Interviewer: The starting design is an 89-residue minibinder against a bacterial four-helix bundle protein.

The target's sequence is MESKKYRHPQIFADVLVLYKQYFQAHSNLPKLFRVTIGSEILSELSSLMRLITLANFKKENSEDWKEAISCLKDIRSRVELLKSYFFVAWEMKLISHGFYADVSNRIESISKQAARWEAWIRKQLTNNKHRS

The binder starts as MIERVGDYLMVYVRVPLKDGRVAKLFIVFKRDDGDDGDGDEGLRVAHILKLSRDREAAIAALRFILENYDFSPRVRRRLERELRELEAQ

The two are predicted to dock like this:
Amino acid sequence: MESKKYRHPQIFADVLVLYKQYFQAHSNLPKLFRVTIGSEILSELSSLMRLITLANFKKENSEDWKEAISCLKDIRSRVELLKSYFFVAWEMKLISHGFYADVSNRIESISKQAARWEAWIRKQLTNNKHRS
Amino acid sequence: MIERVGDYLMVYVRVPLKDGRVAKLFIVFKRDDGDDGDGDEGLRVAHILKLSRDREAAIAALRFILENYDFSPRVRRRLERELRELEAQ
């Protein structure tokens, strides 16, 4: 039987690594960028951690699973915002190509993990409907 | 707030809304290659980032700046396009 391990611990760890990567670059960015876009980056990363935690606790019944799907959709929307923020920093030459590639790859991994987690929950909901 | 970084000009705009919220826009302008002037004619809108997640707030903020600030025709057309795209969603 294929592993039943859930992927949310890895997705949380990836968000923490992304937070650390950004935090190390933050002080080198122009002040206006830091107090506006940088503040939003930190806020979105905090929101991702909160939403992942909430989704992880919503496992007891089909209503919980619907709430988890809502959290995961929100996670994916916020990931798109993060992509935009880092794209602007890169276009303005505020971050290196290598840094941009690293954060972009990690953001894409987070997005894929959220999508796979959502798909898994949706499959559970479908299976429960057929069993009842 | 305004800050220049190379050929880019970053502009942060806060627009108070009727319900007490403050809409926040971050606009990046890019100066044309070879344009040494300080005037608006050489600037293009490179990016518009809404820092409020509310679409209605972004619409209100764009309307406010279009009504209260003078822009070159090129910049005005770009901002008006953004507004139309938001309103069409």

How does it sit?

Designer: Four binder strands cover a largely hydrophobic target patch, including Leu32, Ile37, Val88 and Met92. A binder loop reaches toward the target's charged Glu40 and Arg78. Every structure and binding effect here is computed, not measured.

Interviewer: What's the verdict on the binder replacement Tyr8Ala?

Designer: Unfavourable, with weaker predicted binding. On the second strand, Tyr8 lies against target Glu91 and Met92 and hydrogen-bonds to Glu91's backbone. Alanine has neither ring nor hydroxyl, which may be why the candidate finds no reliable placement.

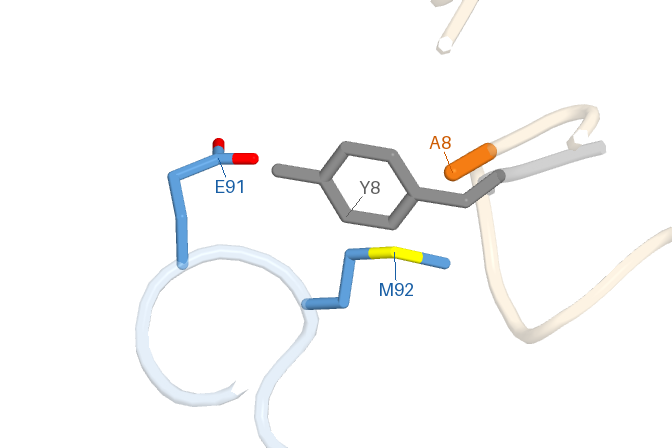
Tyr8Ala beside Glu91 and Met92, with the old side chain gray, the new one orange and target residues blue. Each close-up shows one of several predicted models, with close polar atoms joined by dashes; a bond that most other predictions lack is treated as absent in the text.

Interviewer: Would Val5Ala, Phe26Leu and Leu51Arg tighten or loosen the grip?

Designer: Loosen it greatly, by prediction. Strand residue Val5 touches target Pro30, strand residue Phe26 covers Leu32, Thr36 and Ile37, and the loop's Leu51 meets Thr36, Glu40 and Tyr85. Two hydrophobic side chains shrink and another becomes charged. No dependable arrangement emerges, and the effects can't be separated.

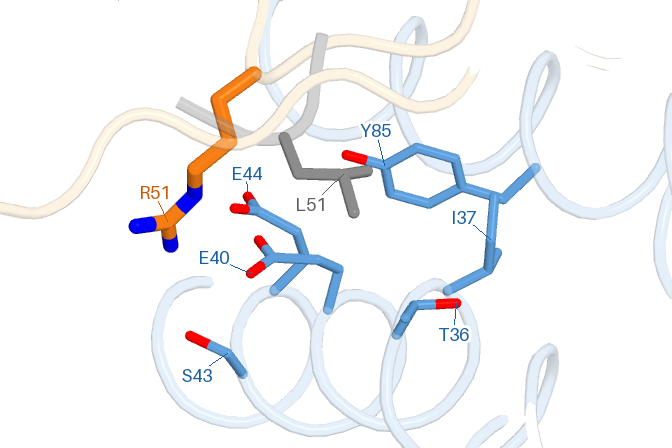
Leu51Arg, overlaid on the earlier pose, near target Thr36, Glu40 and Tyr85.

Interviewer: Any binding benefit from Glu3Arg, Phe26Glu and His47Ala?

Designer: None. They're a large predicted liability, leaving the docking uncertain. On the first strand, Glu3 hydrogen-bonds to target Leu32's backbone. On the fourth, His47 touches Phe87 and Val88 and hydrogen-bonds to Glu91. Losing that ring could hurt, as could putting glutamate on Phe26's greasy patch.

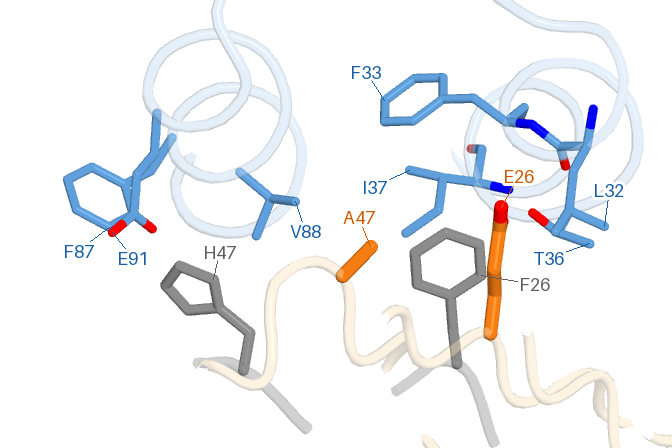
His47Ala and Phe26Glu, overlaid on the earlier pose, with target Leu32, Ile37, Phe87 and Glu91.

Interviewer: Does Leu51Lys bind more tightly than the running best?

Designer: No, less tightly in the prediction, with no settled position. Lysine might seem suited to target Glu40, but leucine also touches Thr36 and Tyr85, so I infer that hydrophobic contact matters more here.

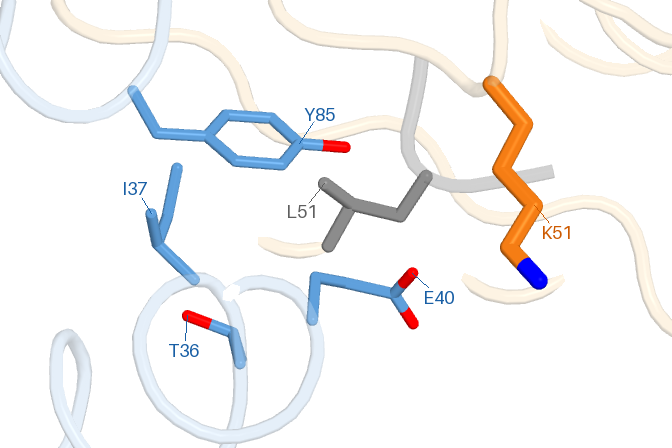
Leu51Lys, overlaid on the earlier pose, near target Thr36, Glu40 and Tyr85.

Interviewer: Should we consider Tyr12Met, Val28Leu and Leu49Tyr a downgrade?

Designer: Yes, a predicted downgrade. The original strand residues meet the target closely: Tyr12 at Thr36, Val28 at Met92, and Leu49 at Ile37 and Val88. Extra bulk at 28 and 49 might crowd the interface, but the candidate's placement is too uncertain to tell.

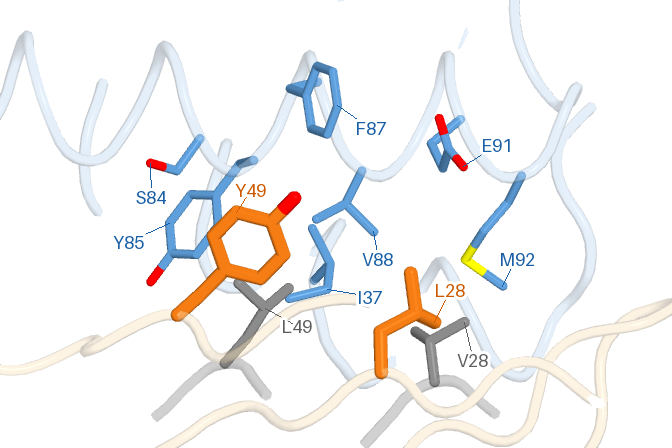
Leu49Tyr and Val28Leu near target Ile37, Val88 and Met92.

Interviewer: What's the verdict on Ile2Ala?

Designer: Favourable: predicted binding improves, making this the running best. Either side chain only grazes target Leu32 from the first strand. Binder Leu51 trades Thr36 for Ile37, but the contacts don't clearly explain the gain.

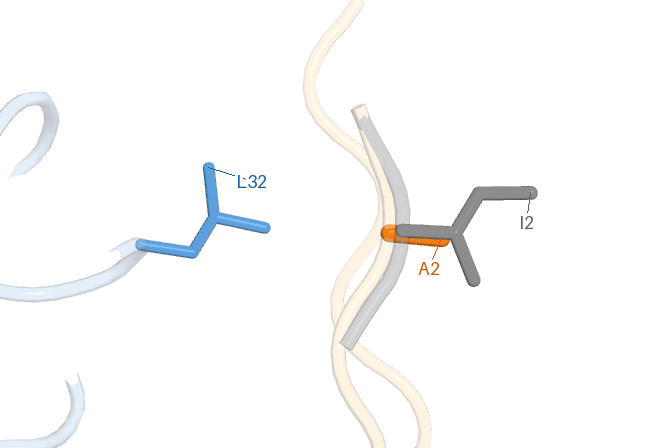
Ile2Ala beside target Leu32.

Interviewer: Would Glu3Asn, Tyr8Arg and Arg53Phe tighten or loosen the grip?

Designer: They're expected to loosen it sharply, and no clear binding mode survives. Glu3 and Tyr8 both hydrogen-bond to the target's backbone, so two anchors change together. Removing the loop's positive Arg53, which touches target Leu81 near the equally positive Arg78, evidently doesn't compensate.

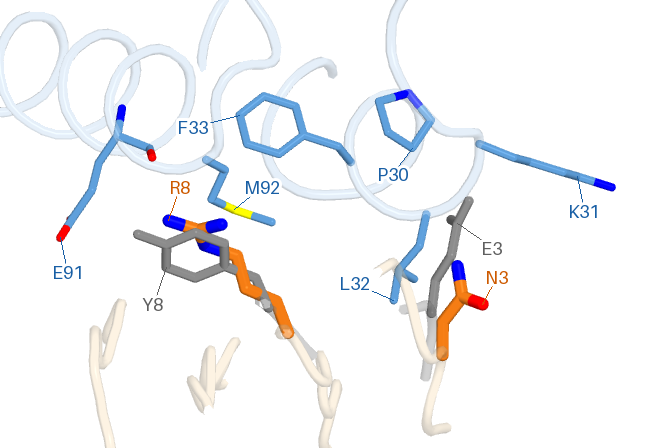
Tyr8Arg and Glu3Asn, overlaid on the earlier pose, with target Leu32, Glu91 and Met92.

Interviewer: Any benefit from Ala2Phe, Tyr12Trp and Val28Pro?

Designer: None. Modelled binding is far weaker, without a trustworthy fit. Ala2 is peripheral, Tyr12 now touches target Leu32 and Thr36, and Val28 meets Met92. Proline can disrupt a strand's hydrogen bonding, though either larger ring could also contribute.

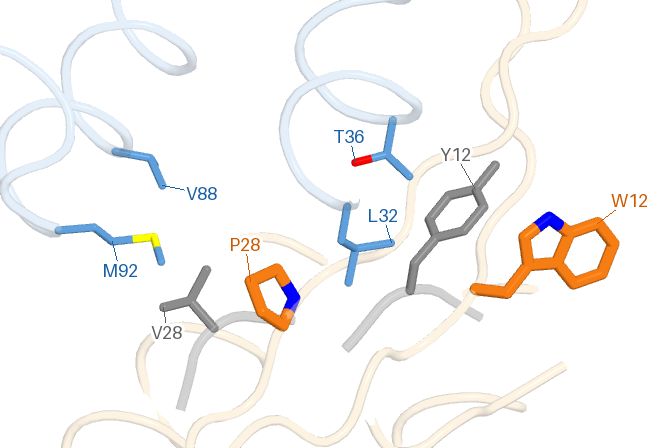
Val28Pro and Tyr12Trp, overlaid on the earlier pose, with target Leu32, Thr36 and Met92.

Interviewer: Does Glu3Gln bind more tightly than the running best?

Designer: No, about as tightly by prediction, so it isn't kept. Similarly sized glutamine preserves both the contact with target Leu32 and the bond to its backbone, suggesting the charge is dispensable.

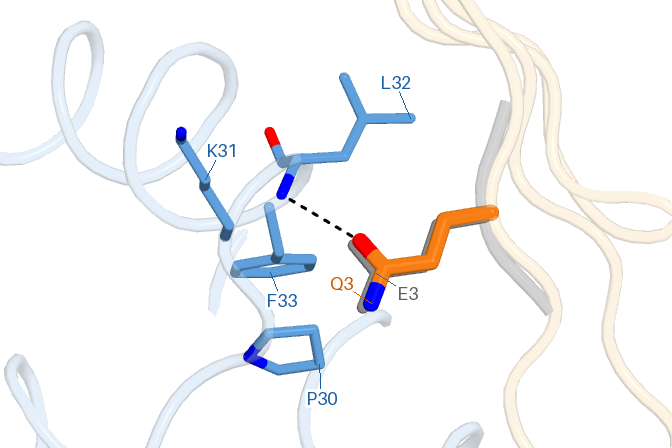
Glu3Gln beside target Pro30, Lys31, Leu32 and Phe33.

Interviewer: Are Phe26Leu, Arg53Lys and Val75Ile a downgrade?

Designer: No, a predicted upgrade, and all three enter the running best. Lys53 forms salt bridges with target Glu40 and Glu44, while staying near Arg78 and Leu81. Leu26 maintains contact with Thr36 and Ile37. Position 75, in the binder's second helix, has no lasting target contact either way.

Elsewhere, binder Val5 gains Met92 and Leu94, Met10 loses Pro30, and Leu51 exchanges Ile37 and Tyr85 for Thr36. The salt bridges are a plausible cause, but no replacement is isolated.

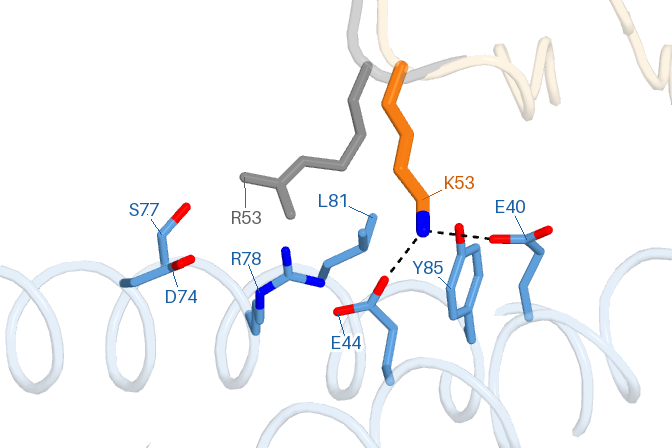
Arg53Lys among target Glu40, Glu44, Arg78 and Leu81.

Interviewer: What's the verdict on Met1Ile?

Designer: Unfavourable, with weaker computed binding. Both residues touch target Leu32 from the first strand's tip. Binder Leu49 gains Tyr85, while His47 loses packing against Glu91. Perhaps methionine's flexible chain seats the sheet better.

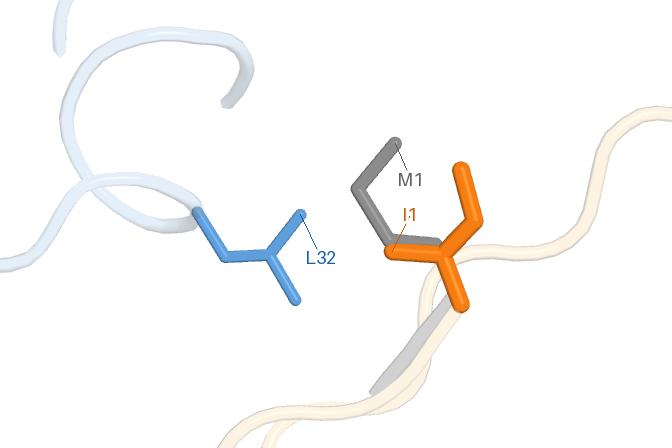
Met1Ile beside target Leu32.

Interviewer: Would Glu3Arg, Val28Leu and Leu49Ile tighten or loosen the grip?

Designer: Loosen it greatly, the prediction says, leaving the complex poorly defined. The original residues meet target Leu32, Met92 and Ile37, respectively. Arginine reverses a charge, and the other two reshape hydrophobic contacts. Any of them could be responsible.

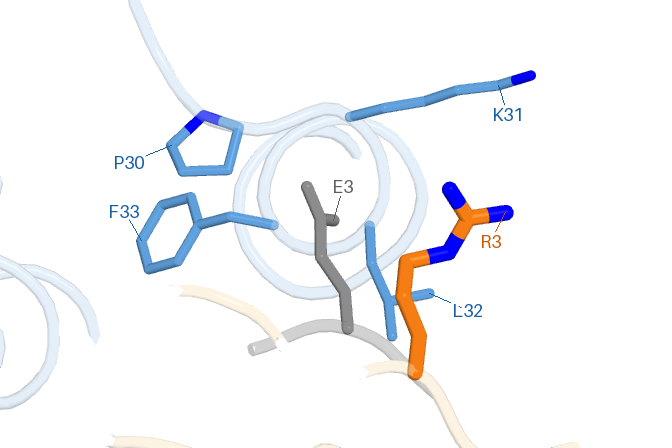
Glu3Arg, overlaid on the earlier pose, near target Lys31 and Leu32.

Interviewer: Any benefit from Ala2Ser, Val5His and Leu49Phe?

Designer: None. Together they're a predicted liability. Ser2 still just brushes target Leu32. His5 hydrogen-bonds to Met92's backbone and keeps Leu94, but loses valine's packing against Pro30 and Met92. Phe49 adds Tyr85 and Val88 to its Ile37 contact. Binder His47 loses packing against Glu91, and Lys53 is no longer near Arg78. New contacts apparently needn't mean a better fit.

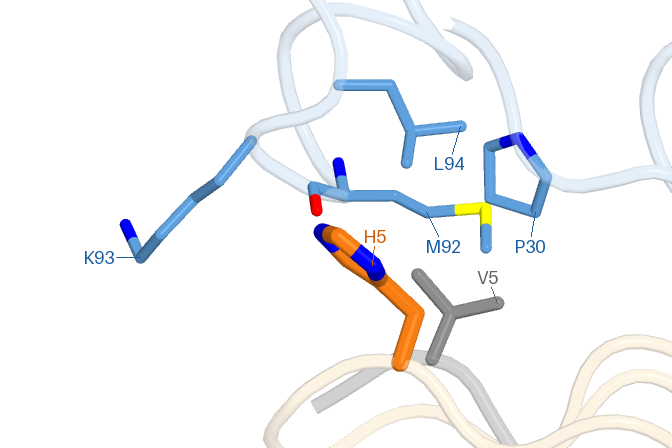
Val5His near target Pro30, Met92 and Leu94.

Interviewer: Does the candidate with Met1Trp, Glu3Ile and Leu51Ser bind more tightly than the running best?

Designer: No, far less tightly in the model, with no convincing orientation. Met1 and Glu3 both meet target Leu32, and Leu51 meets Thr36. Tryptophan adds bulk, isoleucine removes a polar group and serine sheds hydrophobic surface, so the cause is ambiguous.

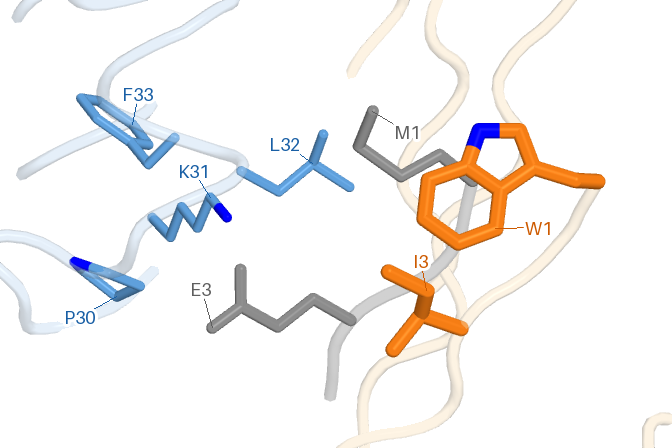
Glu3Ile and Met1Trp, overlaid on the earlier pose, near target Pro30 and Leu32.

Interviewer: Is Glu3Gln a downgrade from the current running best?

Designer: No, essentially a lateral move by prediction, and it isn't adopted. Glutamine again reproduces glutamate's interactions with target Leu32.

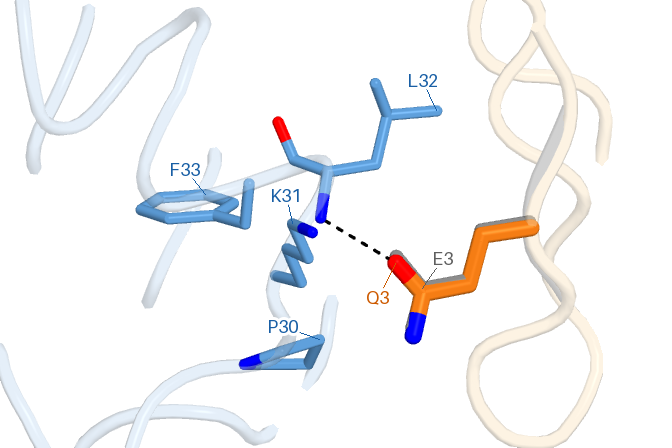
Glu3Gln near target Leu32 and Phe33.

Interviewer: What's the verdict on Met1Glu?

Designer: Unfavourable: predicted binding weakens. Glutamate still touches target Leu32, and binder Leu49 and His47 shift as they do with isoleucine. Since a charged and a hydrophobic replacement both lose, methionine's particular shape may matter.

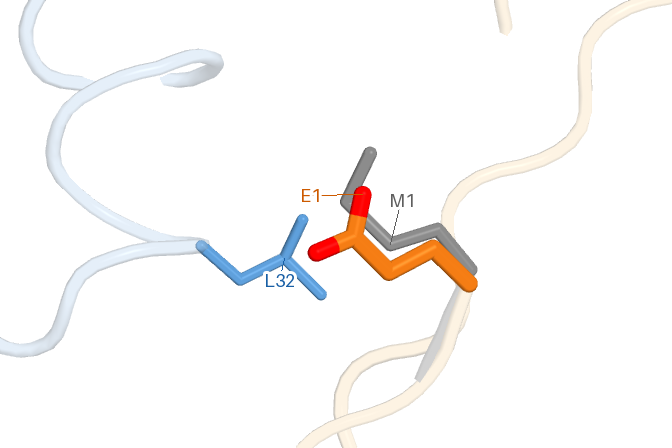
Met1Glu beside target Leu32.

Interviewer: Would Glu3Gln, Phe64Tyr and Asp70Arg tighten or loosen the grip?

Designer: Tighten it, by prediction, and all three are kept. Gln3 retains the Leu32 interactions. Neither position 64, in the first helix, nor 70, in a loop, steadily touches the target before or after. Glu3Gln alone is neutral, so the gain probably involves at least one of the others, though the contacts don't explain it.

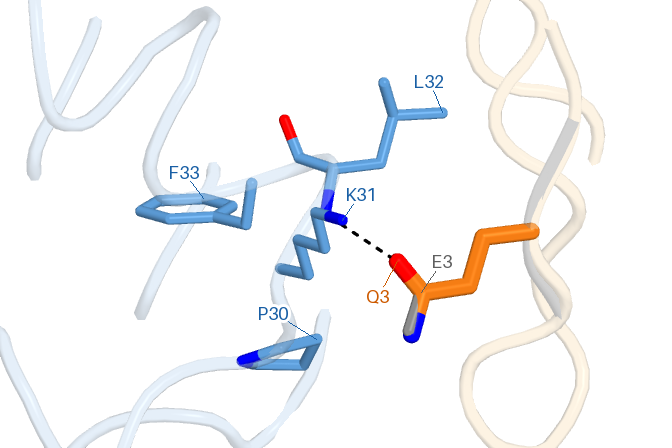
Glu3Gln with target Pro30, Lys31, Leu32 and Phe33.

Interviewer: Which design is best overall?

Designer: That last candidate, carrying Ile2Ala, Glu3Gln, Phe26Leu, Arg53Lys, Phe64Tyr, Asp70Arg and Val75Ile. It has a confidently modelled interface and far better predicted binding than the start.

Its sequence is MAQRVGDYLMVYVRVPLKDGRVAKLLIVFKRDDGDDGDGDEGLRVAHILKLSKDREAAIAALRYILENYRFSPRIRRRLERELRELEAQ

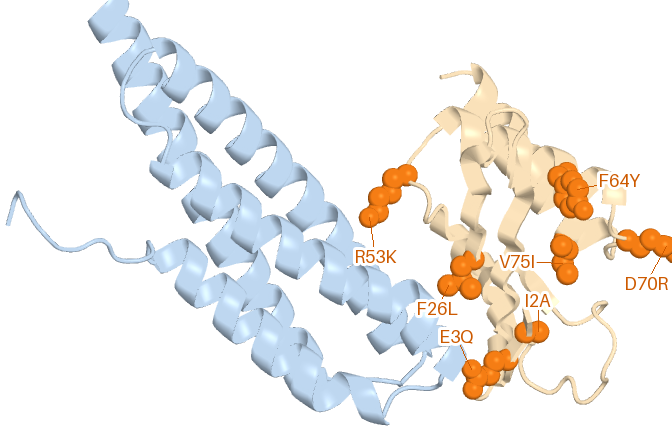
The final complex, target pale blue and binder pale orange, with side chains that differ from the start as orange spheres.

Interviewer: What does this target want from a binder?

Designer: The predictions favour a hydrophobic sheet with polar anchors. The binder's Met1, Met10 and Tyr12 gather around target Leu32, Val5 and Val28 meet Met92, and leucines at 26, 49 and 51 cover Thr36, Ile37 and Tyr85.

For anchors, they favour glutamate or glutamine at 3 for Leu32's backbone, and Tyr8 and His47 for Glu91. Lys53 pairs with Glu40 and Glu44, and alanine suits peripheral position 2.

Single replacements argue against stripping Tyr8's ring, putting lysine at 51, or exchanging Met1 for isoleucine or glutamate. Proline at 28, charge at 26 and larger rings at 12 or 49 also look risky, though that evidence comes only from combined replacements.